Designing a minibinder against a response regulator receiver domain

This site asks a binder to cover exposed nonpolar side chains, including proline, methionine and tryptophan, while also satisfying the backbone groups and charges of both signs around them. The target was a response regulator receiver domain-containing protein from Pleomorphomonadaceae. All structures and binding outcomes here are computed predictions, with no measurements behind them.

Target sequence: MTLRNILIVEDDPIFAMDLADMAWEAGCTPIGPAHCLQGALELASRHPIDLAVIDVNLSDGRTGLAVARLVQEQYGVRTIVLSGELPDPSALKAHEHVFVRKPVPPHVIREILAARPVDPDHAAAA

Starting binder sequence: MSIKLTEEQKEKILKKVEKILDEKAKKYLKLMKERAKEEGLSDEAERKLVEDNKKALEEMKKAIMEIFREILKEN

Folding the sequences together gives this model.
Amino acid sequence: MTLRNILIVEDDPIFAMDLADMAWEAGCTPIGPAHCLQGALELASRHPIDLAVIDVNLSDGRTGLAVARLVQEQYGVRTIVLSGELPDPSALKAHEHVFVRKPVPPHVIREILAARPVDPDHAAAA
Amino acid sequence: MSIKLTEEQKEKILKKVEKILDEKAKKYLKLMKERAKEEGLSDEAERKLVEDNKKALEEMKKAIMEIFREILKEN
């Protein structure tokens, strides 16, 4: 599966813009950014999302884990969760979410976004 | 360190930041429209995509402008 629409959920507007630039560089379309849980869920309900990049700490508190859970549960969206702390694995299903410790090296995000095109005969979740 | 800026200098900085953000938003929205046409989105789907993201970019611009105003207010 080729990644197209990337939901960005980040309340630091400078980092959010950097994430958007990375998405464009990878040939993806950044959706958002959303800075809080309500905004993230609203965008996910209105647009097809292939992958969400989500900061745990948002403008409305530590709600990024809830965003990750809800978009996966409601829309089947795979998530990359950015955290400055080691995540509690029991908070989310590990196989549906990827945790990346901050500070995030730019090449890590670029590699995730540039994931290999999926052969139509061998589709896989990315 | 204390930085002495006149009100005129503060206004010039804010206007430059705003112009940069407006230009970046314009570029993002142009690319988004181009991508939507390449993907064959309906006019309605393209409009919704562009409008929702324009709103998000305006909110991001407001947040960045507020950060700069607070920094300049302290100086």

The 75-residue binder met the site with two helices. The first lay against target M17, D21, W24 and T29, and the second ran from target R46 and H47 past G32 and P33 to P13. Each round made one replacement in the incumbent, the best binder up to that point.

Round 1. Y28->F, in the first helix, ranked lower than the starting design and was dropped. The tyrosine had hydrogen-bonded to target D21 and the M17 backbone while resting against M17, A20 and W24. Phenylalanine touched only target A20 and P30. Keeping a bulky ring without its anchoring hydroxyl was apparently a poor trade.

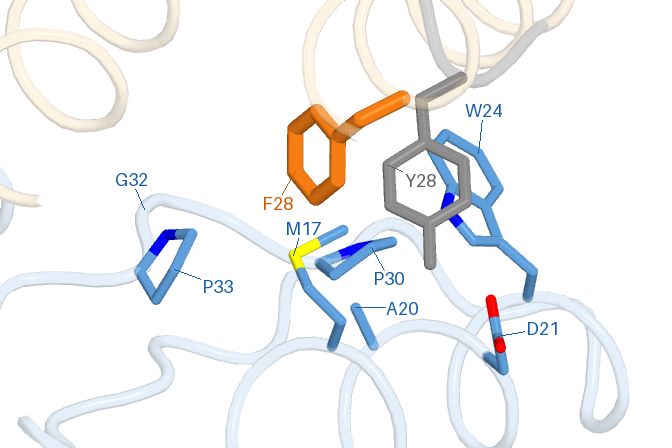
Y28->F near target M17, A20, D21, W24 and P30, with the old side chain gray, the new one orange and target residues blue. Only one of the repeated predictions is pictured each time, with dashes for its possible hydrogen bonds; only those that persist from model to model count as bonds in the text.

Round 2. E39->R, further along the first helix, was computed to be unfavorable. Reversing the charge exchanged a salt bridge to target R4 for simple contact with target L3. Binder K24 and Y28 also lost their polar links to target D21, which new contacts elsewhere seemingly did not offset. The starting design remained the incumbent.

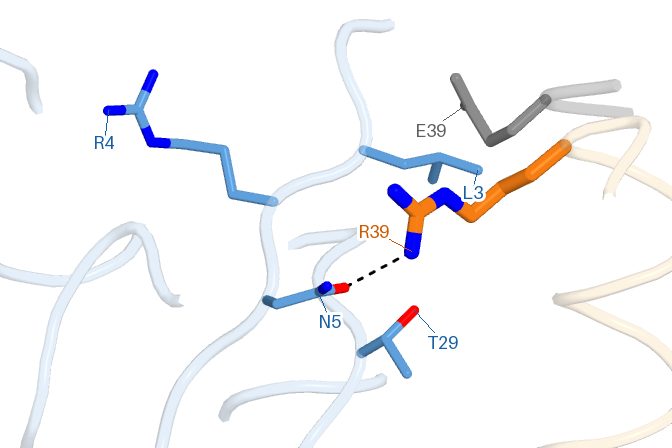
E39->R beside target L3, R4, N5 and T29.

Round 3. Y28->A outperformed the starting design in silico and was carried forward. Alanine gave up the tyrosine's hydrogen bonds but still met target W24, and binder I64 gained contact with target M17. The hydroxyl was therefore dispensable once the ring was gone too, perhaps because a small side chain let the helices settle more comfortably.

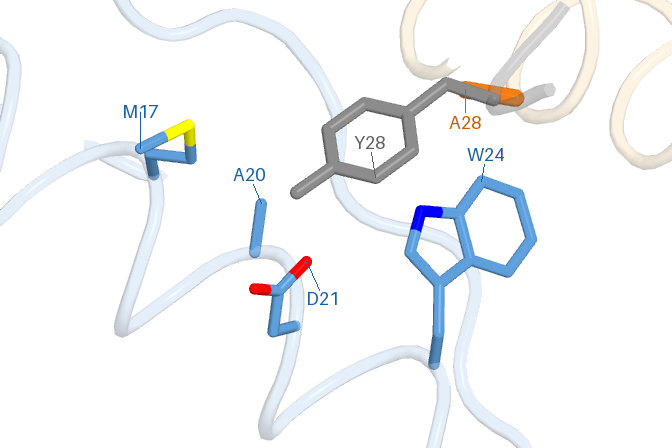
Y28->A with target M17, A20, D21 and W24.

Round 4. M32->A was predicted to weaken binding greatly and was not kept. This first-helix methionine had lain across target W24 and T29. Alanine found no steady partner, and the binder adopted a different pose, suggesting that the long nonpolar chain helped to seat the helix.

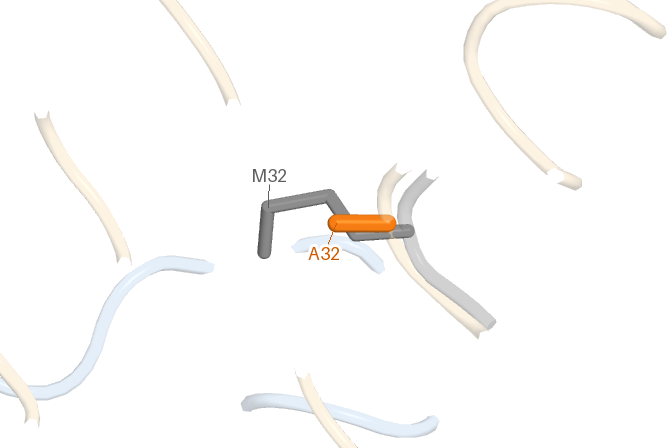
M32->A in an overlay of the two binders, with no target residue near enough to draw.

Round 5. E39->R, now made alongside A28, ranked higher and joined the incumbent. In this background the glutamate had merely touched target L3. Arginine hydrogen-bonded to the L3 backbone, lay against target P48 and formed a salt bridge with target D50. Elsewhere, binder L49 gained target I31, binder M32 left target W24, and binder K48 approached the like charge of target R46. Only position 28 differed from round 2, so removing the tyrosine probably brought the acidic partner within the arginine's reach.

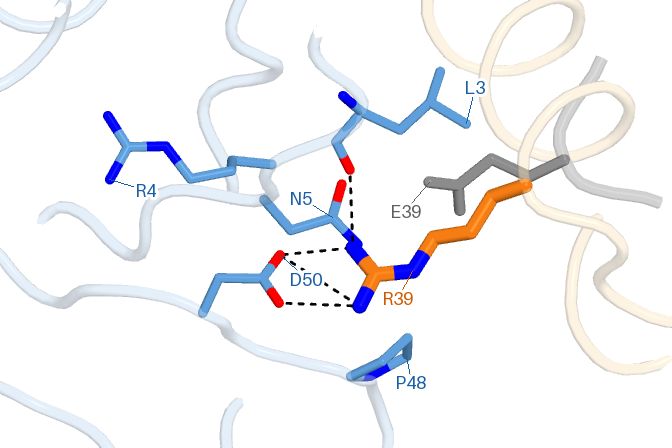
E39->R among target L3, R4, N5, P48 and D50.

Round 6. I64->W, in the second helix, underperformed badly in silico and was discarded. Isoleucine had covered the nonpolar patch formed by target P13, I14 and M17. With tryptophan the binder could not be placed reliably, so crowding by the large indole is a plausible but unconfirmed cause.

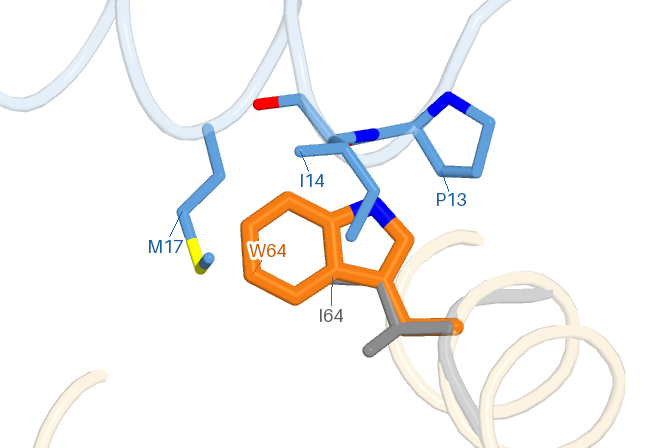
I64->W overlaid on the earlier pose, with target P13, I14 and M17.

Round 7. K24->V ranked far lower, and the lysine stayed. Valine preserved this first-helix position's contact with target M17 but could not replace the salt bridge to target D21. The pose shifted, separating binder A28 from target W24 and binder M32 from target T29. The charge pair may have held the helix in register.

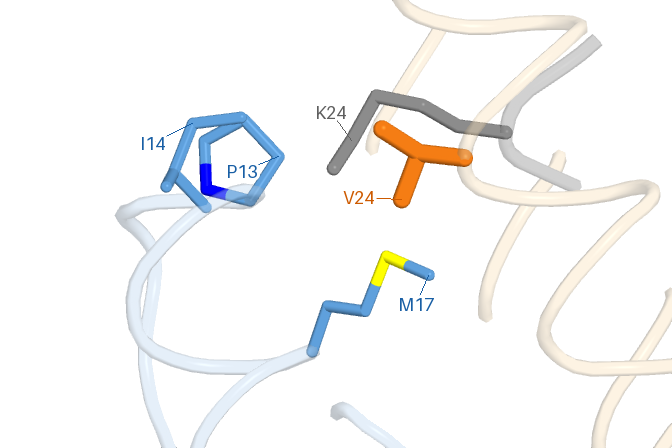
K24->V with the binders overlaid, near target P13, I14 and M17.

Round 8. E38->Q left the ranking essentially unchanged, and the incumbent was retained. Glutamate on the first helix had rested against target L3, which glutamine only grazed. With no salt bridge at stake, the charge seemed to matter little.

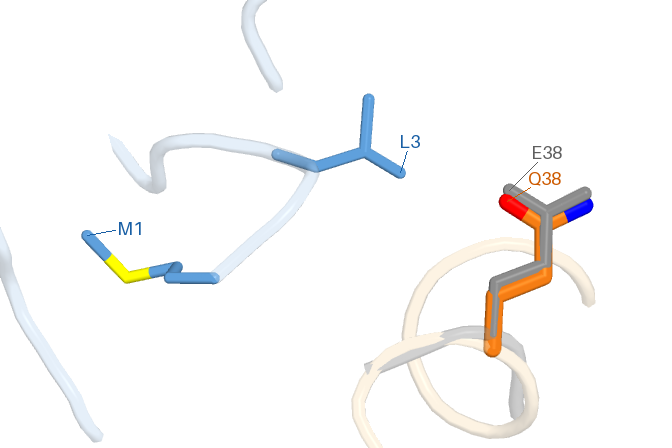
E38->Q next to target M1 and L3.

Round 9. I64->K was computed to be strongly unfavorable and was set aside. Lysine kept target P13 and hydrogen-bonded to the target D11 backbone, but abandoned I14 and M17. The binder shifted, and its K24 lost the salt bridge to target D21. A charged tip appeared to be a poor substitute for nonpolar cover on this patch.

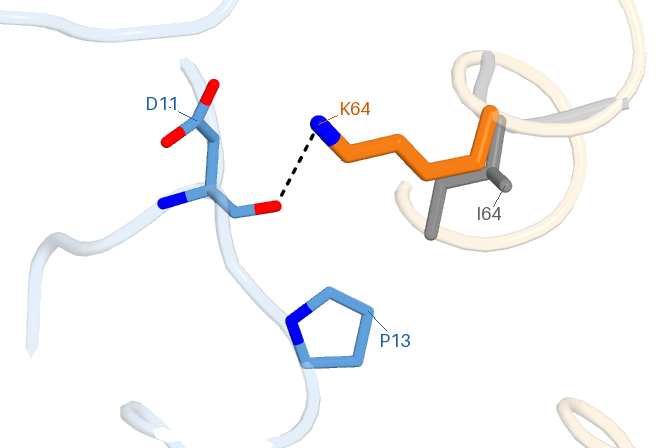
I64->K with the binders overlaid, beside target D11 and P13.

Round 10. L49->R, in the second helix, ranked far below the incumbent, which stood. Leucine had nestled against target I31 and H47, whereas the arginine variant yielded no dependable pose to inspect. A long, charged side chain presumably fitted poorly where a compact hydrocarbon had sat.

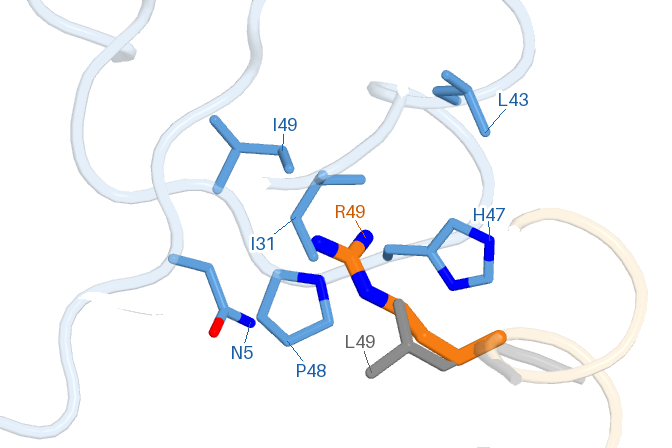
L49->R overlaid on the earlier pose, among target I31, L43, H47 and P48.

Round 11. R39->N was predicted to weaken binding, so arginine was retained. Asparagine touched target L3 but lost the hydrogen bond to its backbone, the contact with target P48 and the salt bridge to target D50. The short, neutral amide probably lacked both the reach and the charge to span these loops.

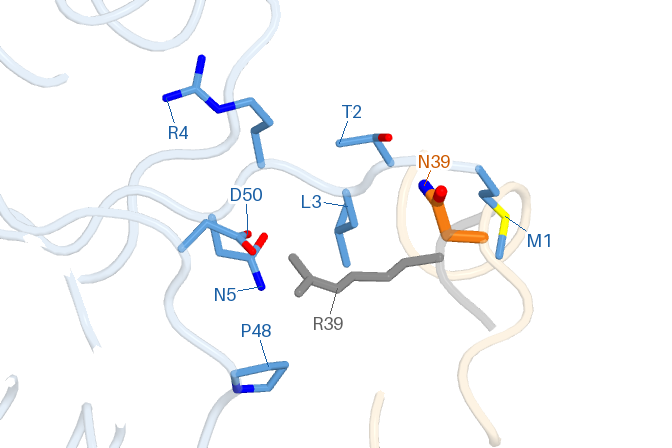
R39->N with target L3, R4, P48 and D50.

Round 12. L49->A underperformed by a wide margin in silico and was rejected. Alanine only brushed the leucine's partners, target I31 and H47, along with T29. The pose moved, and binder A28 and L31 both came off target W24. Together with round 10, this suggested that position 49 needed nonpolar bulk.

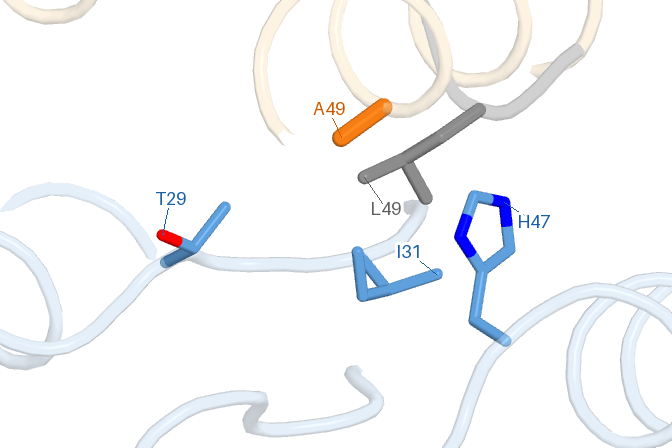
L49->A facing target T29, I31 and H47.

Round 13. M32->S was computed to be highly unfavorable, and methionine stayed. Serine lost the contact with target T29 and scarcely reached target W24. Binder R35 and R39 also lost hydrogen bonds to the target backbone at G27 and L3, respectively. As with alanine, a short side chain here seemed unable to support the surrounding interface.

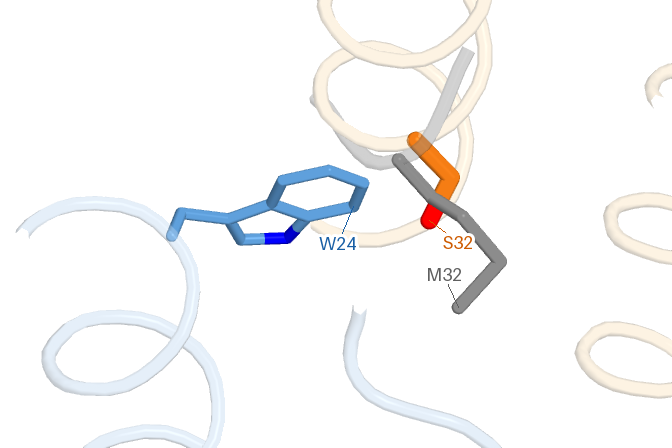
M32->S with the binders overlaid, near target W24.

Round 14. E59->Q ranked about level with the incumbent and was not adopted. Both side chains merely skimmed target H35 from the second helix, consistent with a peripheral position where removing the charge changed little.

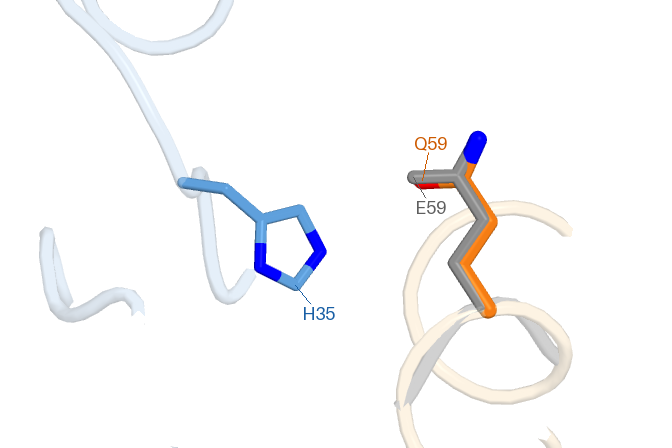
E59->Q alongside target H35.

Round 15. I64->V was predicted to weaken binding sharply and was dropped. Valine, just one carbon smaller, still met target P13 and I14 but no longer reached M17. Far along the interface, binder R39 lost its hydrogen bond to the target L3 backbone. Reaching M17 may be much of what made isoleucine suitable.

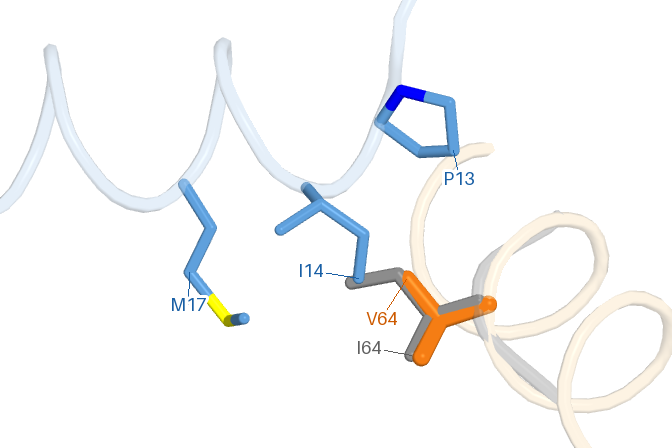
I64->V against target P13, I14 and M17.

Round 16. M60->N, in the second helix, was computed to be favorable and entered the incumbent. Methionine had made nonpolar contact with target P13, A16, M17 and P33. Asparagine kept both prolines and added hydrogen bonds to the target P13 backbone and to target H35. These directional bonds apparently outweighed the lost contacts, including that of binder I64 with target I14.

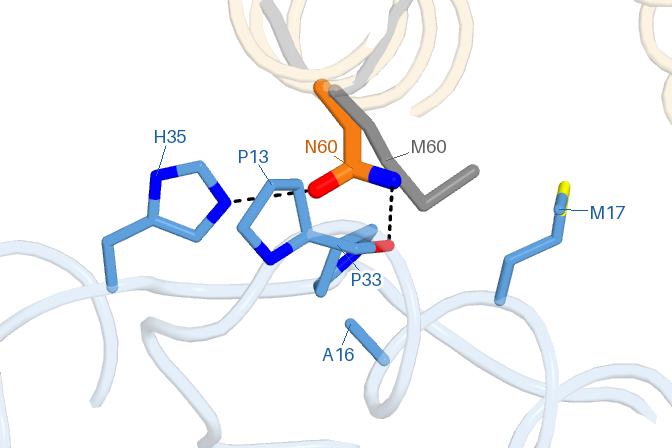
M60->N among target P13, A16, M17, P33 and H35.

Round 17. I64->W, repeated with N60 in place, ranked far lower and left the incumbent unchanged. Isoleucine had been resting on target P13 and M17, and the tryptophan variant again gave no trustworthy placement. The smaller neighbor at position 60 seemingly did not make room for the indole.

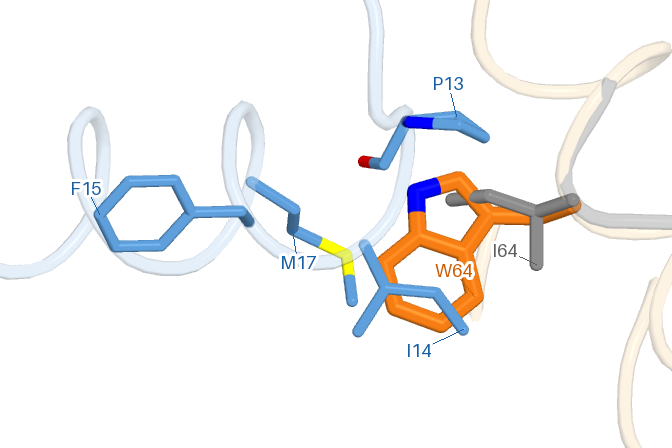
I64->W overlaid on the earlier pose, with target P13, I14, F15 and M17.

The best design overall carried Y28->A/E39->R/M60->N. It ranked far higher than the start, and its interface was predicted with confidence.

Final binder sequence: MSIKLTEEQKEKILKKVEKILDEKAKKALKLMKERAKERGLSDEAERKLVEDNKKALEENKKAIMEIFREILKEN

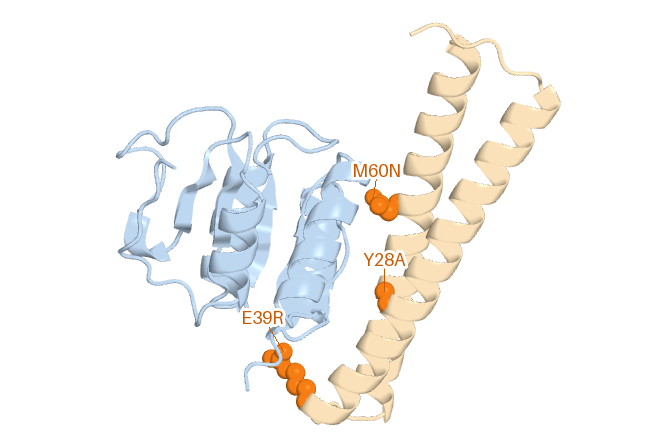
The whole final complex, with the target pale blue, the binder pale orange and side chains that differ from the start as orange spheres.

For this target, the predictions favor nonpolar anchors of closely matched size: binder M32 against target T29, binder L49 against target I31 and H47, and binder I64 against target P13 and M17. They also favor a small residue at binder position 28, beside target W24. The preferred polar partners are lysine at 24 for target D21, asparagine at 60 for target H35 and the P13 backbone, and arginine at 39 for target D50 and the L3 backbone, though that arginine helped only with A28 present. Binder R35, D52 and N53 supply further modelled polar contacts but were never varied, while the charges at 38 and 59 appear optional.

The predictions argue against shortening the anchors at 32, 49 and 64, putting a positive charge at 49 or 64, and placing tryptophan at 64 or phenylalanine at 28. They also disfavor trading the salt bridges at 24 and 39 for short, neutral side chains.